# Design review: a minibinder for a Gimesia DUF2262 protein

Target, a DUF2262 domain-containing protein from Gimesia (possibly a single domain of it): MTRNNITSNLCGELKWYSDHECWGGFVSINQSDIPITVIPEEGDDSVAQDYVDKLLEDLLEYEYSFREYITKSLLPIYNDEWHHMVDDGPELSDSEFMSRLSLTMIQIVFGNLNSPDQKEWYGEFIYNPDDMFTEHHVSLFC

Starting binder, 65 residues: MKIIPASEENKKLMELLKSKPEDMTEEERHDRIIDLYFANAERNRKIIEEYGYEAAGIFVLKGEQ

The predicted pose of the binder on its target:
Amino acid sequence: MTRNNITSNLCGELKWYSDHECWGGFVSINQSDIPITVIPEEGDDSVAQDYVDKLLEDLLEYEYSFREYITKSLLPIYNDEWHHMVDDGPELSDSEFMSRLSLTMIQIVFGNLNSPDQKEWYGEFIYNPDDMFTEHHVSLFC
Amino acid sequence: MKIIPASEENKKLMELLKSKPEDMTEEERHDRIIDLYFANAERNRKIIEEYGYEAAGIFVLKGEQ
């Protein structure tokens, strides 16, 4: 399906990738350009065009809170089990763990197809947890 | 349950997300990231359906609004 590129104040041009049926681009966060994909509501481009900047502003305002939530959730698992499996590294403090999280990709999905809360959209923030969990990454759904 | 090893696509995706190669334009990098993301997502979806997120090497958190 062919769609026009859209423009975002935060991302600039979001290019339509017809093979993957998404818009793609970059957003600048903490001095890094983070890849972003935007998946439209079935059959309608207007929701993505009208709302992507509003949603991104809101989501990026909470980015620090996302890292705090990841740390609260996964640090005990790392300190209890995983630090022995990754070169016998030391247990970490909250700040040490959180500093090793890197946001690497964002996806926004419009439509309610797979949203557990019947939202009109959902977001996925993908974090690289350094080598703390071997080959794993962290997907935070909001 | 055992963690199923990361796909070659996932490893390439993580490397490309971490840094941009000097011989690649931003557009080339972006296009490659999109391709790798969806290739990896299709494989992971199958693993998740059959064995769960942990087997796919993915920690999933559902955030509060």

The binder's second helix lies across target strands bearing Tyr17, Phe26, Pro35 and Met105. Its N-terminal region reaches the target loop around Glu135, and its C-terminal strand pairs with target His137 to Phe141, beside the helix carrying target Tyr69.

All structures and mutation effects here are computed, not measured. Each variant is compared with the incumbent, the best design so far. Mutated residues always belong to the binder, and the partners they touch to the target.

## The second helix and the paired strand

The first variant combines Glu27 to Phe, Arg29 to Ile and Ile33 to Gln. Glu27 forms a salt bridge with target Lys15, Arg29 grazes Phe26, and Ile33 rests on Pro35. Together the mutations impair predicted binding, and the starting design stays. The variant cannot be placed reliably, so the lost charge pair and lost hydrophobic contact are only possible causes.

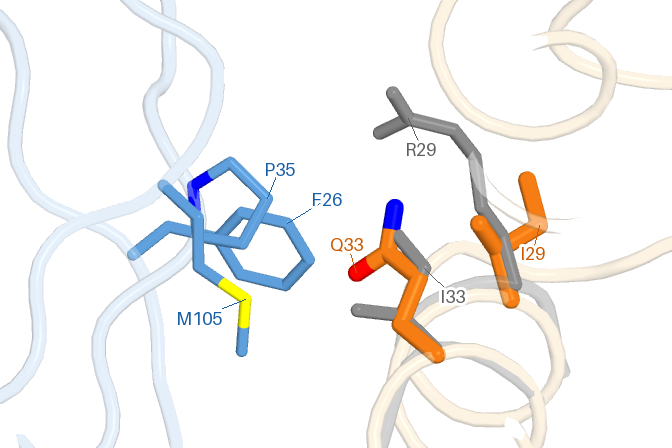
Ile33 to Gln and Arg29 to Ile near target Phe26, Pro35 and Met105, with old side chains gray, new ones orange and target residues blue. Only one of the repeated predictions is pictured each time, with dashes for its possible hydrogen bonds; a bond that most other predictions lack is treated as absent in the text.

Glu26 to Gln comes with Leu61 to Arg. Glu26 has no lasting partner, while Leu61 lies against target Tyr69, Ile70, Ser73 and Val138 and pairs with the backbone of Ser139 and Phe141. This variant gains predicted affinity and becomes the incumbent. Gln26 meets target Phe26, and Arg61 makes a backbone hydrogen bond to Tyr69. The pose shifts: the binder's strand loses contacts with target His137, and binder Lys11 gains a salt bridge to target Glu135. The new seating may explain the gain, but neither mutation is isolated.

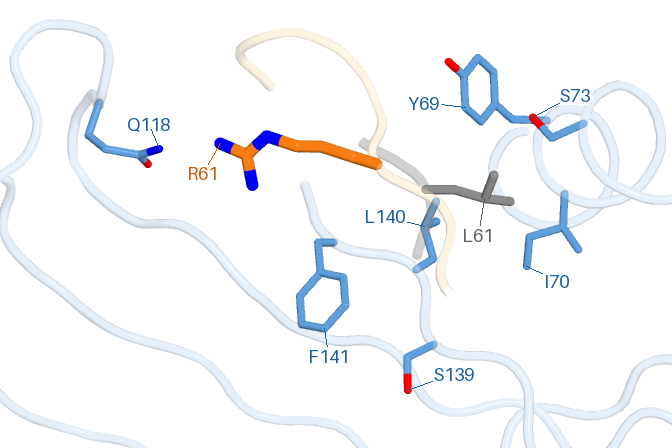
Leu61 to Arg, with target Tyr69, Ile70, Ser73 and Ser139 to Phe141.

Asp31 to Gln alters a residue that pairs with target Lys15 and hydrogen-bonds to Tyr17. The modelled grip loosens sharply, and Asp31 stays. No dependable pose emerges, though the result suggests that a short, acidic side chain suits this spot better than a longer, neutral one.

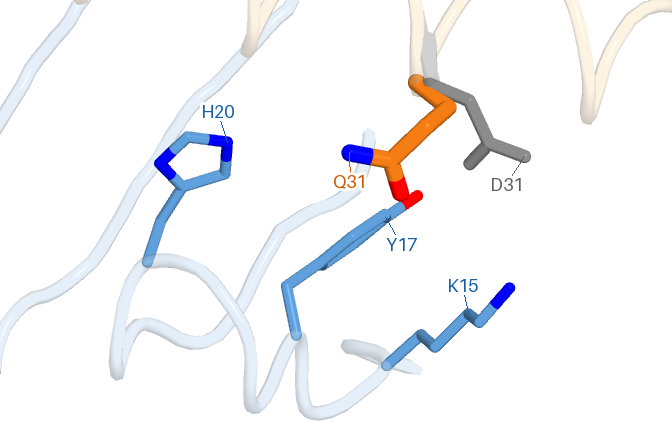
Asp31 to Gln laid onto the earlier design's pose, with target Lys15, Tyr17 and His20.

His30 to Leu replaces a ring that touches target Tyr17, Gly24, Gly25, Phe26 and Pro35, hydrogen-bonding to Tyr17 and the Gly25 backbone. The mutation improves predicted binding and is carried forward. Leu30 keeps the packing apart from Pro35, without the hydrogen bonds. Glycines leave a shallow surface between the aromatic rings, which probably suits a nonpolar side chain that is easier to strip of water. The gain comes even though binder Asp31 loses its salt bridge.

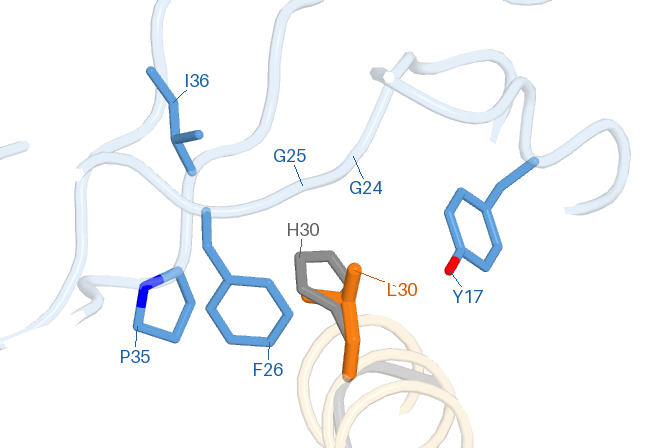
His30 to Leu, with target Tyr17, Gly24, Gly25, Phe26 and Pro35.

Gln26 to Asp changes a residue lying against target Phe26. The variant keeps about the same predicted affinity, and the incumbent stands. The shorter Asp only brushes the ring, suggesting that this contact contributes little.

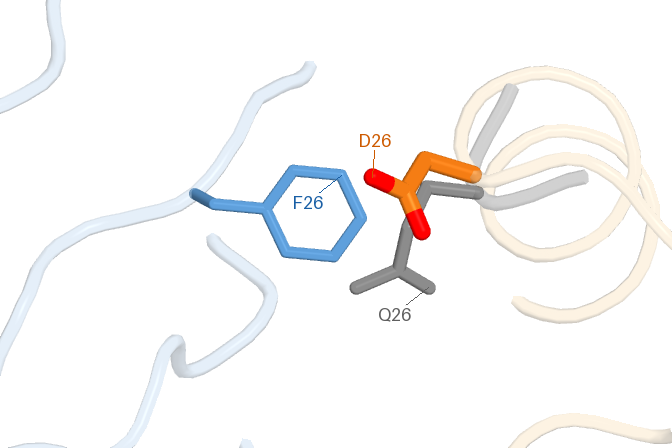
Gln26 to Asp beside target Phe26.

Asp35 to Glu lengthens a side chain that hydrogen-bonds to target His20. The computed grip is essentially unchanged, and Asp35 is retained. Glu35 makes only glancing contact with His20, so that hydrogen bond appears dispensable.

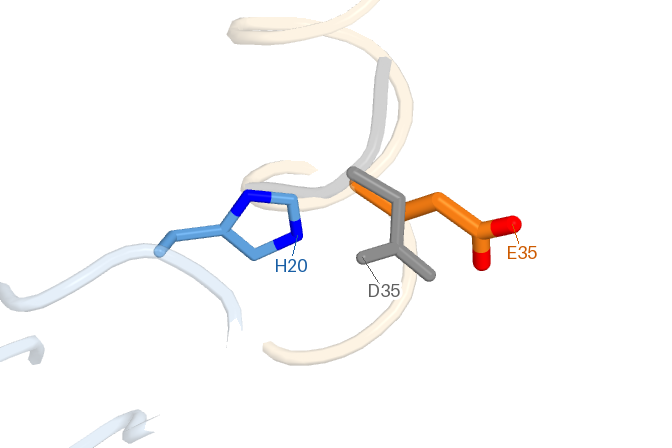
Asp35 to Glu beside target His20.

## Both helices and the N-terminal loop

Leu17 to Asp, Asp31 to Ala and Phe38 to Val arrive together. Leu17 covers target Pro35, Thr104 and Met105, Asp31 bonds to Tyr17, and Phe38 sits against His20, Cys22 and Ile39. Predicted binding is severely impaired, and the set is dropped. In a shifted pose, Asp17 hydrogen-bonds to target Thr104 and Asn128, Ala31 has no stable partner, and Val38 reaches only His20. The new polar bonds apparently cannot offset the losses, although no single mutation can be blamed.

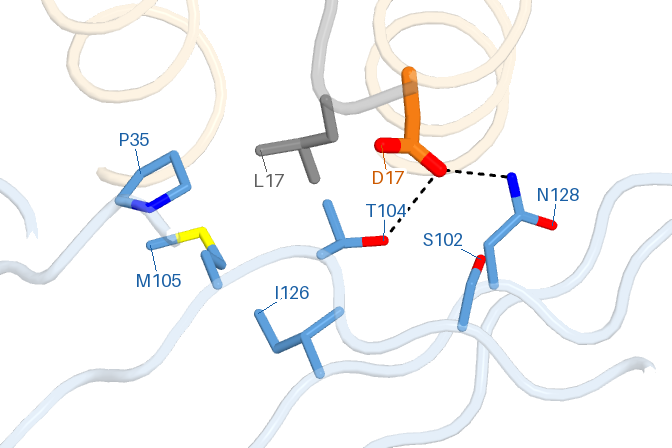
Leu17 to Asp, with target Pro35, Thr104, Met105 and Asn128.

Lys11 to Met is paired with Ile33 to Glu. Lys11 touches target Glu135, and Ile33 lies on Pro35 and Met105. The variant suffers a large loss of predicted affinity and is set aside. Its placement is too uncertain to read contacts from. Putting a carboxylate on a nonpolar patch is a plausible cost, as is removing a positive charge beside target Glu135.

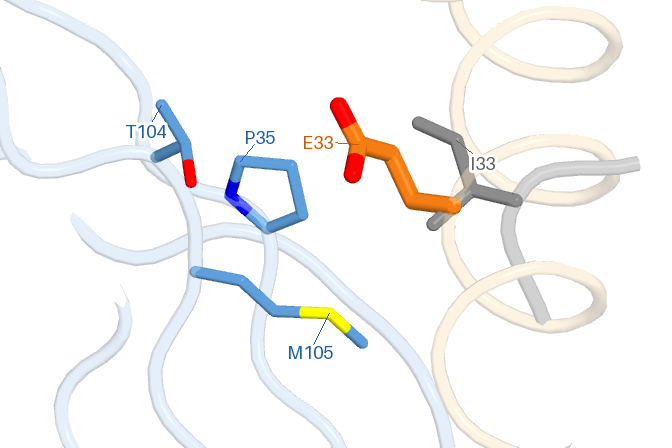
Ile33 to Glu, with target Pro35, Thr104 and Met105.

Ile3 to Lys alters a loop residue in contact with target Trp82 and His136. The modelled grip tightens, and Lys3 enters the incumbent. It stays against Trp82 but leaves His136. Lysine can lie favorably along an aromatic ring, but the contacts alone do not explain the gain.

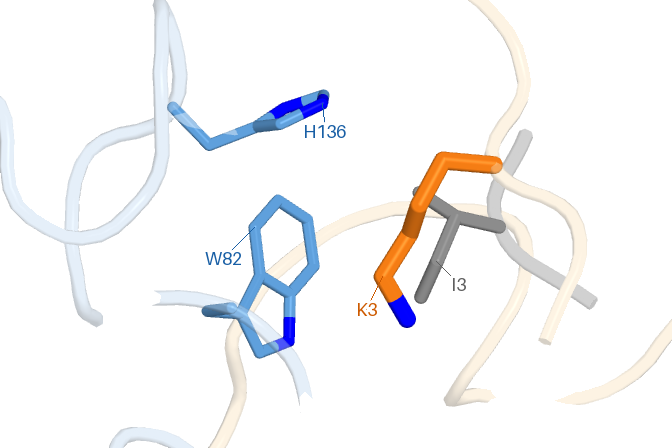
Ile3 to Lys, with target Trp82 and His136.

## The strand surface around target Gln107

Tyr37 to Leu removes a ring that spans target Met105, Gln107, Glu124 and Ile126 and hydrogen-bonds to Gln107 and Glu124. The mutation weakens predicted binding, so Tyr37 stays. Leu37 merely skims this surface, probably because it lacks tyrosine's reach, and it has no hydroxyl for the polar partners.

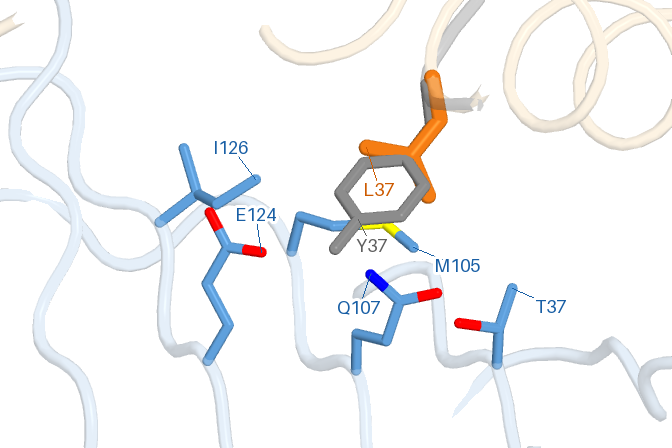
Tyr37 to Leu, with target Thr37, Met105, Gln107, Glu124 and Ile126.

The next variant carries Leu30 to Met, Tyr37 to His and Arg61 to Tyr. Leu30 covers target Tyr17 and Gly24 to Phe26, Tyr37 bonds to Gln107 and Glu124, and Arg61 has its backbone bond to Tyr69. The variant loses predicted affinity and is not kept. Met30 adds target Pro35 and Tyr61 adds Phe141, while His37 holds Met105 and Gln107 but loses Glu124 and Ile126. Shorter reach at position 37 would fit the Leu result, though the effects are not separated here.

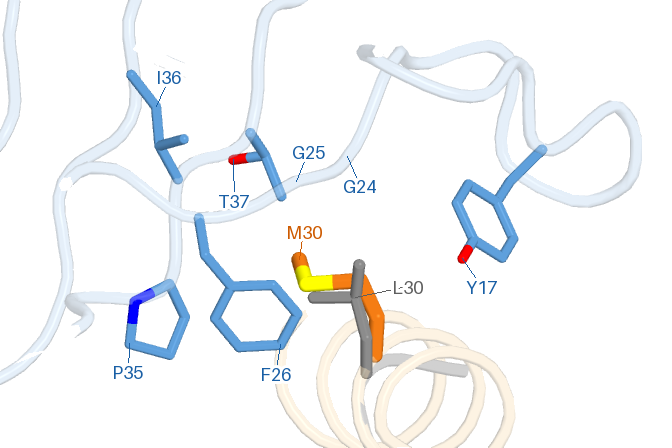
Leu30 to Met, with target Tyr17, Gly24 to Phe26 and Pro35.

## The target's Glu135 loop and the adjoining strand

Met14 to Arg is combined with Val60 to Thr. Met14 touches target His137, while Val60 nestles among Tyr69, Ser73, Leu74 and Leu140 and pairs with the backbone of Ser139 and Phe141. The computed grip loosens, leaving the incumbent in place. Arg14 hydrogen-bonds to target Asn128 and the backbone of Asp130, Thr134 and Glu135. Thr60 keeps the pairing and bonds to Ser73, but trades Leu74 for Ile70. A hydroxyl in this largely nonpolar pocket may cost more than the new bonds return.

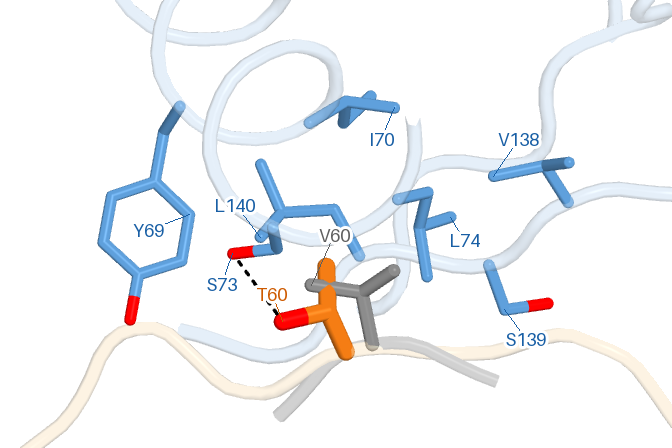
Val60 to Thr, with target Tyr69, Ile70, Ser73, Leu74 and Leu140.

Asn10 to Lys is then tried with Val60 to Thr. Asn10 has no persistent contact, and Val60 occupies the same pocket. The pair impairs predicted binding and is discarded. Lys10 hydrogen-bonds to target His136 and lies against His137, while Thr60 loses the pocket contacts and its backbone pairing with Phe141. As the mutation shared by both weaker variants, Thr60 is the likelier cause.

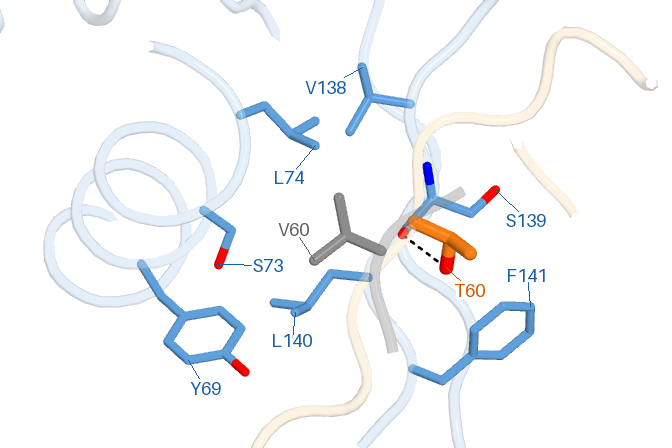
Val60 to Thr, with target Tyr69, Ser73, Leu74 and Val138 to Phe141.

Lys3 to Ile, Asn10 to Lys and Met14 to Arg are made together. Lys3 touches target Trp82, Asn10 has no regular partner, and Met14 rests on His137. The variant gains predicted affinity, and all three mutations pass into the incumbent. Ile3 recovers target His136, Lys10 bonds to that same histidine, and Arg14 again engages Asn128 and the loop backbone. Long, positive hydrogen-bond donors plausibly suit this acidic loop. Their separate contributions are unknown, but a gain with Val60 intact adds to the case against Thr60.

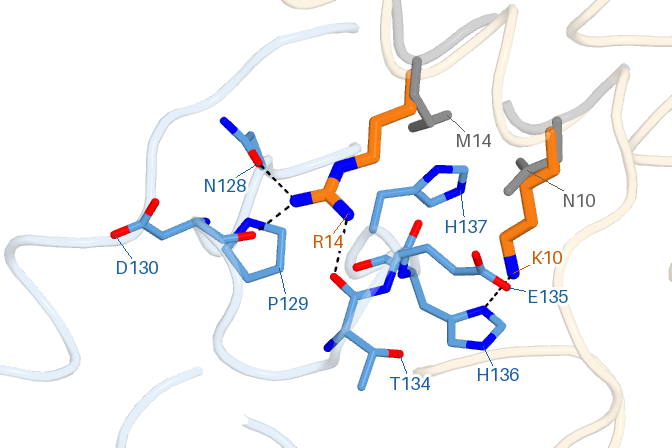
Met14 to Arg and Asn10 to Lys, with target Asn128, Asp130 and Thr134 to His137.

Lys10 to Asp reverses the charge of the residue contacting target His136 and His137. The modelled grip becomes far looser, and Lys10 stays. Asp10 loses the His136 bond and scarcely reaches His137, while binder Ile3 also leaves target His136. Repulsion from the acidic loop may compound the shorter reach.

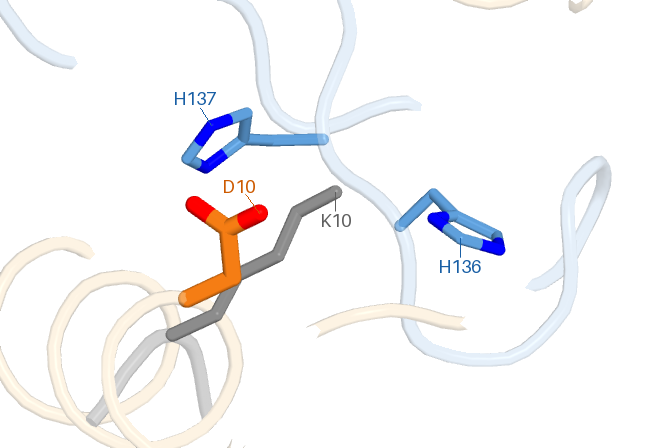
Lys10 to Asp, with target His136 and His137.

## The surfaces around target Phe26, Phe141 and His20

Leu30 to Trp accompanies Phe59 to Val. Leu30 lies on target Gly24 to Phe26, and Phe59 on Ser139 and Phe141. The combination greatly impairs predicted binding and is dropped. Trp30 adds target Tyr17, Thr37 and a bond to the Gly25 backbone. Val59 takes up strand pairing and contacts with Tyr69, Ser73 and Leu74, while binder Ile33 loses target Pro35. The bulky indole may displace the helix, or the strand may slip, but the contacts do not settle which matters.

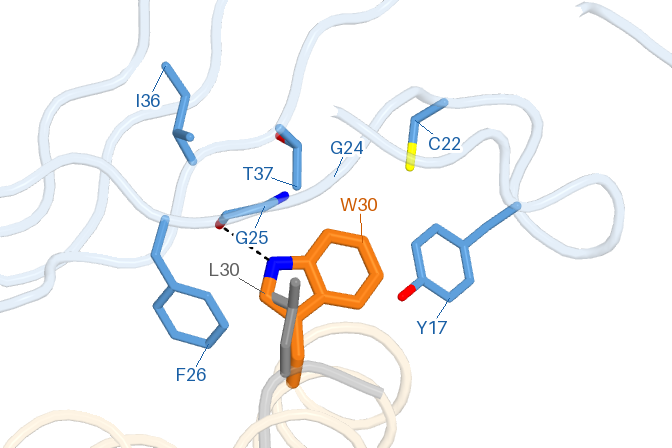
Leu30 to Trp, with target Tyr17, Gly24 to Phe26 and Thr37.

Gln26 to Ala comes with Phe38 to Met. Gln26 touches target Phe26, and Phe38 contacts His20, Cys22 and Ile39. Predicted affinity falls steeply, and the incumbent stands. Ala26 still meets Phe26, but Met38 retains only His20, and binder Asp31 loses its bond to target Tyr17. Since position 26 tolerates Asp, the missing ring at 38 is the more probable cause, though it is not tested alone.

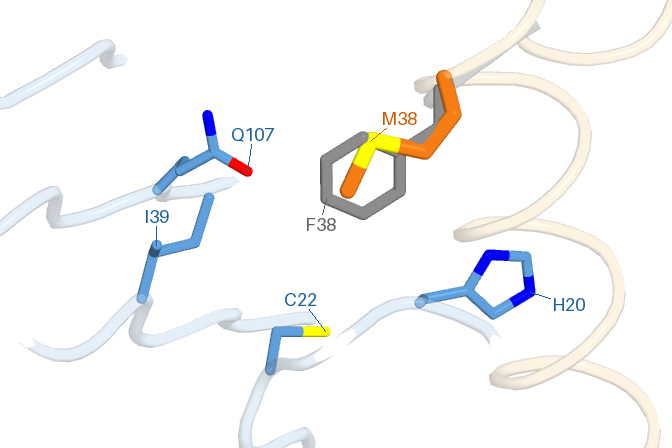
Phe38 to Met, with target His20, Cys22, Ile39 and Gln107.

## The whole interface

The best design differs from the start by Asn10 to Lys, Met14 to Arg, Glu26 to Gln, His30 to Leu and Leu61 to Arg. Its interface is confidently modelled, and its predicted binding is far better than that of the starting binder.

Final sequence: MKIIPASEEKKKLRELLKSKPEDMTQEERLDRIIDLYFANAERNRKIIEEYGYEAAGIFVRKGEQ

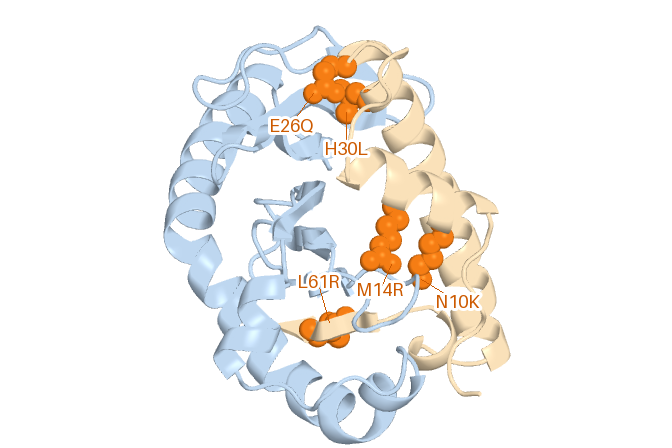
The final complex, with the target pale blue, the binder pale orange and side chains that differ from the start as orange spheres.

On the binder's second helix, the predictions favor a medium-sized nonpolar residue such as Leu at 30, a short acid at 31 facing target Tyr17, and Tyr at 37 reaching target Gln107 and Glu124. Single mutations support each of these. Combined mutations suggest keeping binder Leu17 and Ile33 hydrophobic and Phe38 aromatic, while positions 26 and 35 tolerate the modest changes tried alone.

Toward the target's acidic loop, the predictions favor long, basic side chains, with Lys10 and Arg14 together. Binder position 3 can meet target Trp82 with either Ile or Lys. The binder's strand is best left paired with target Ser139 and Phe141, with nonpolar Val60 in the pocket beside target Leu74.

The predictions argue most directly against Asp at binder position 10, Gln at 31 and Leu at 37. Polar residues at 33 or 60, nonaromatic replacements at 38 and Trp at 30 also look unfavorable, although they appear only alongside other mutations.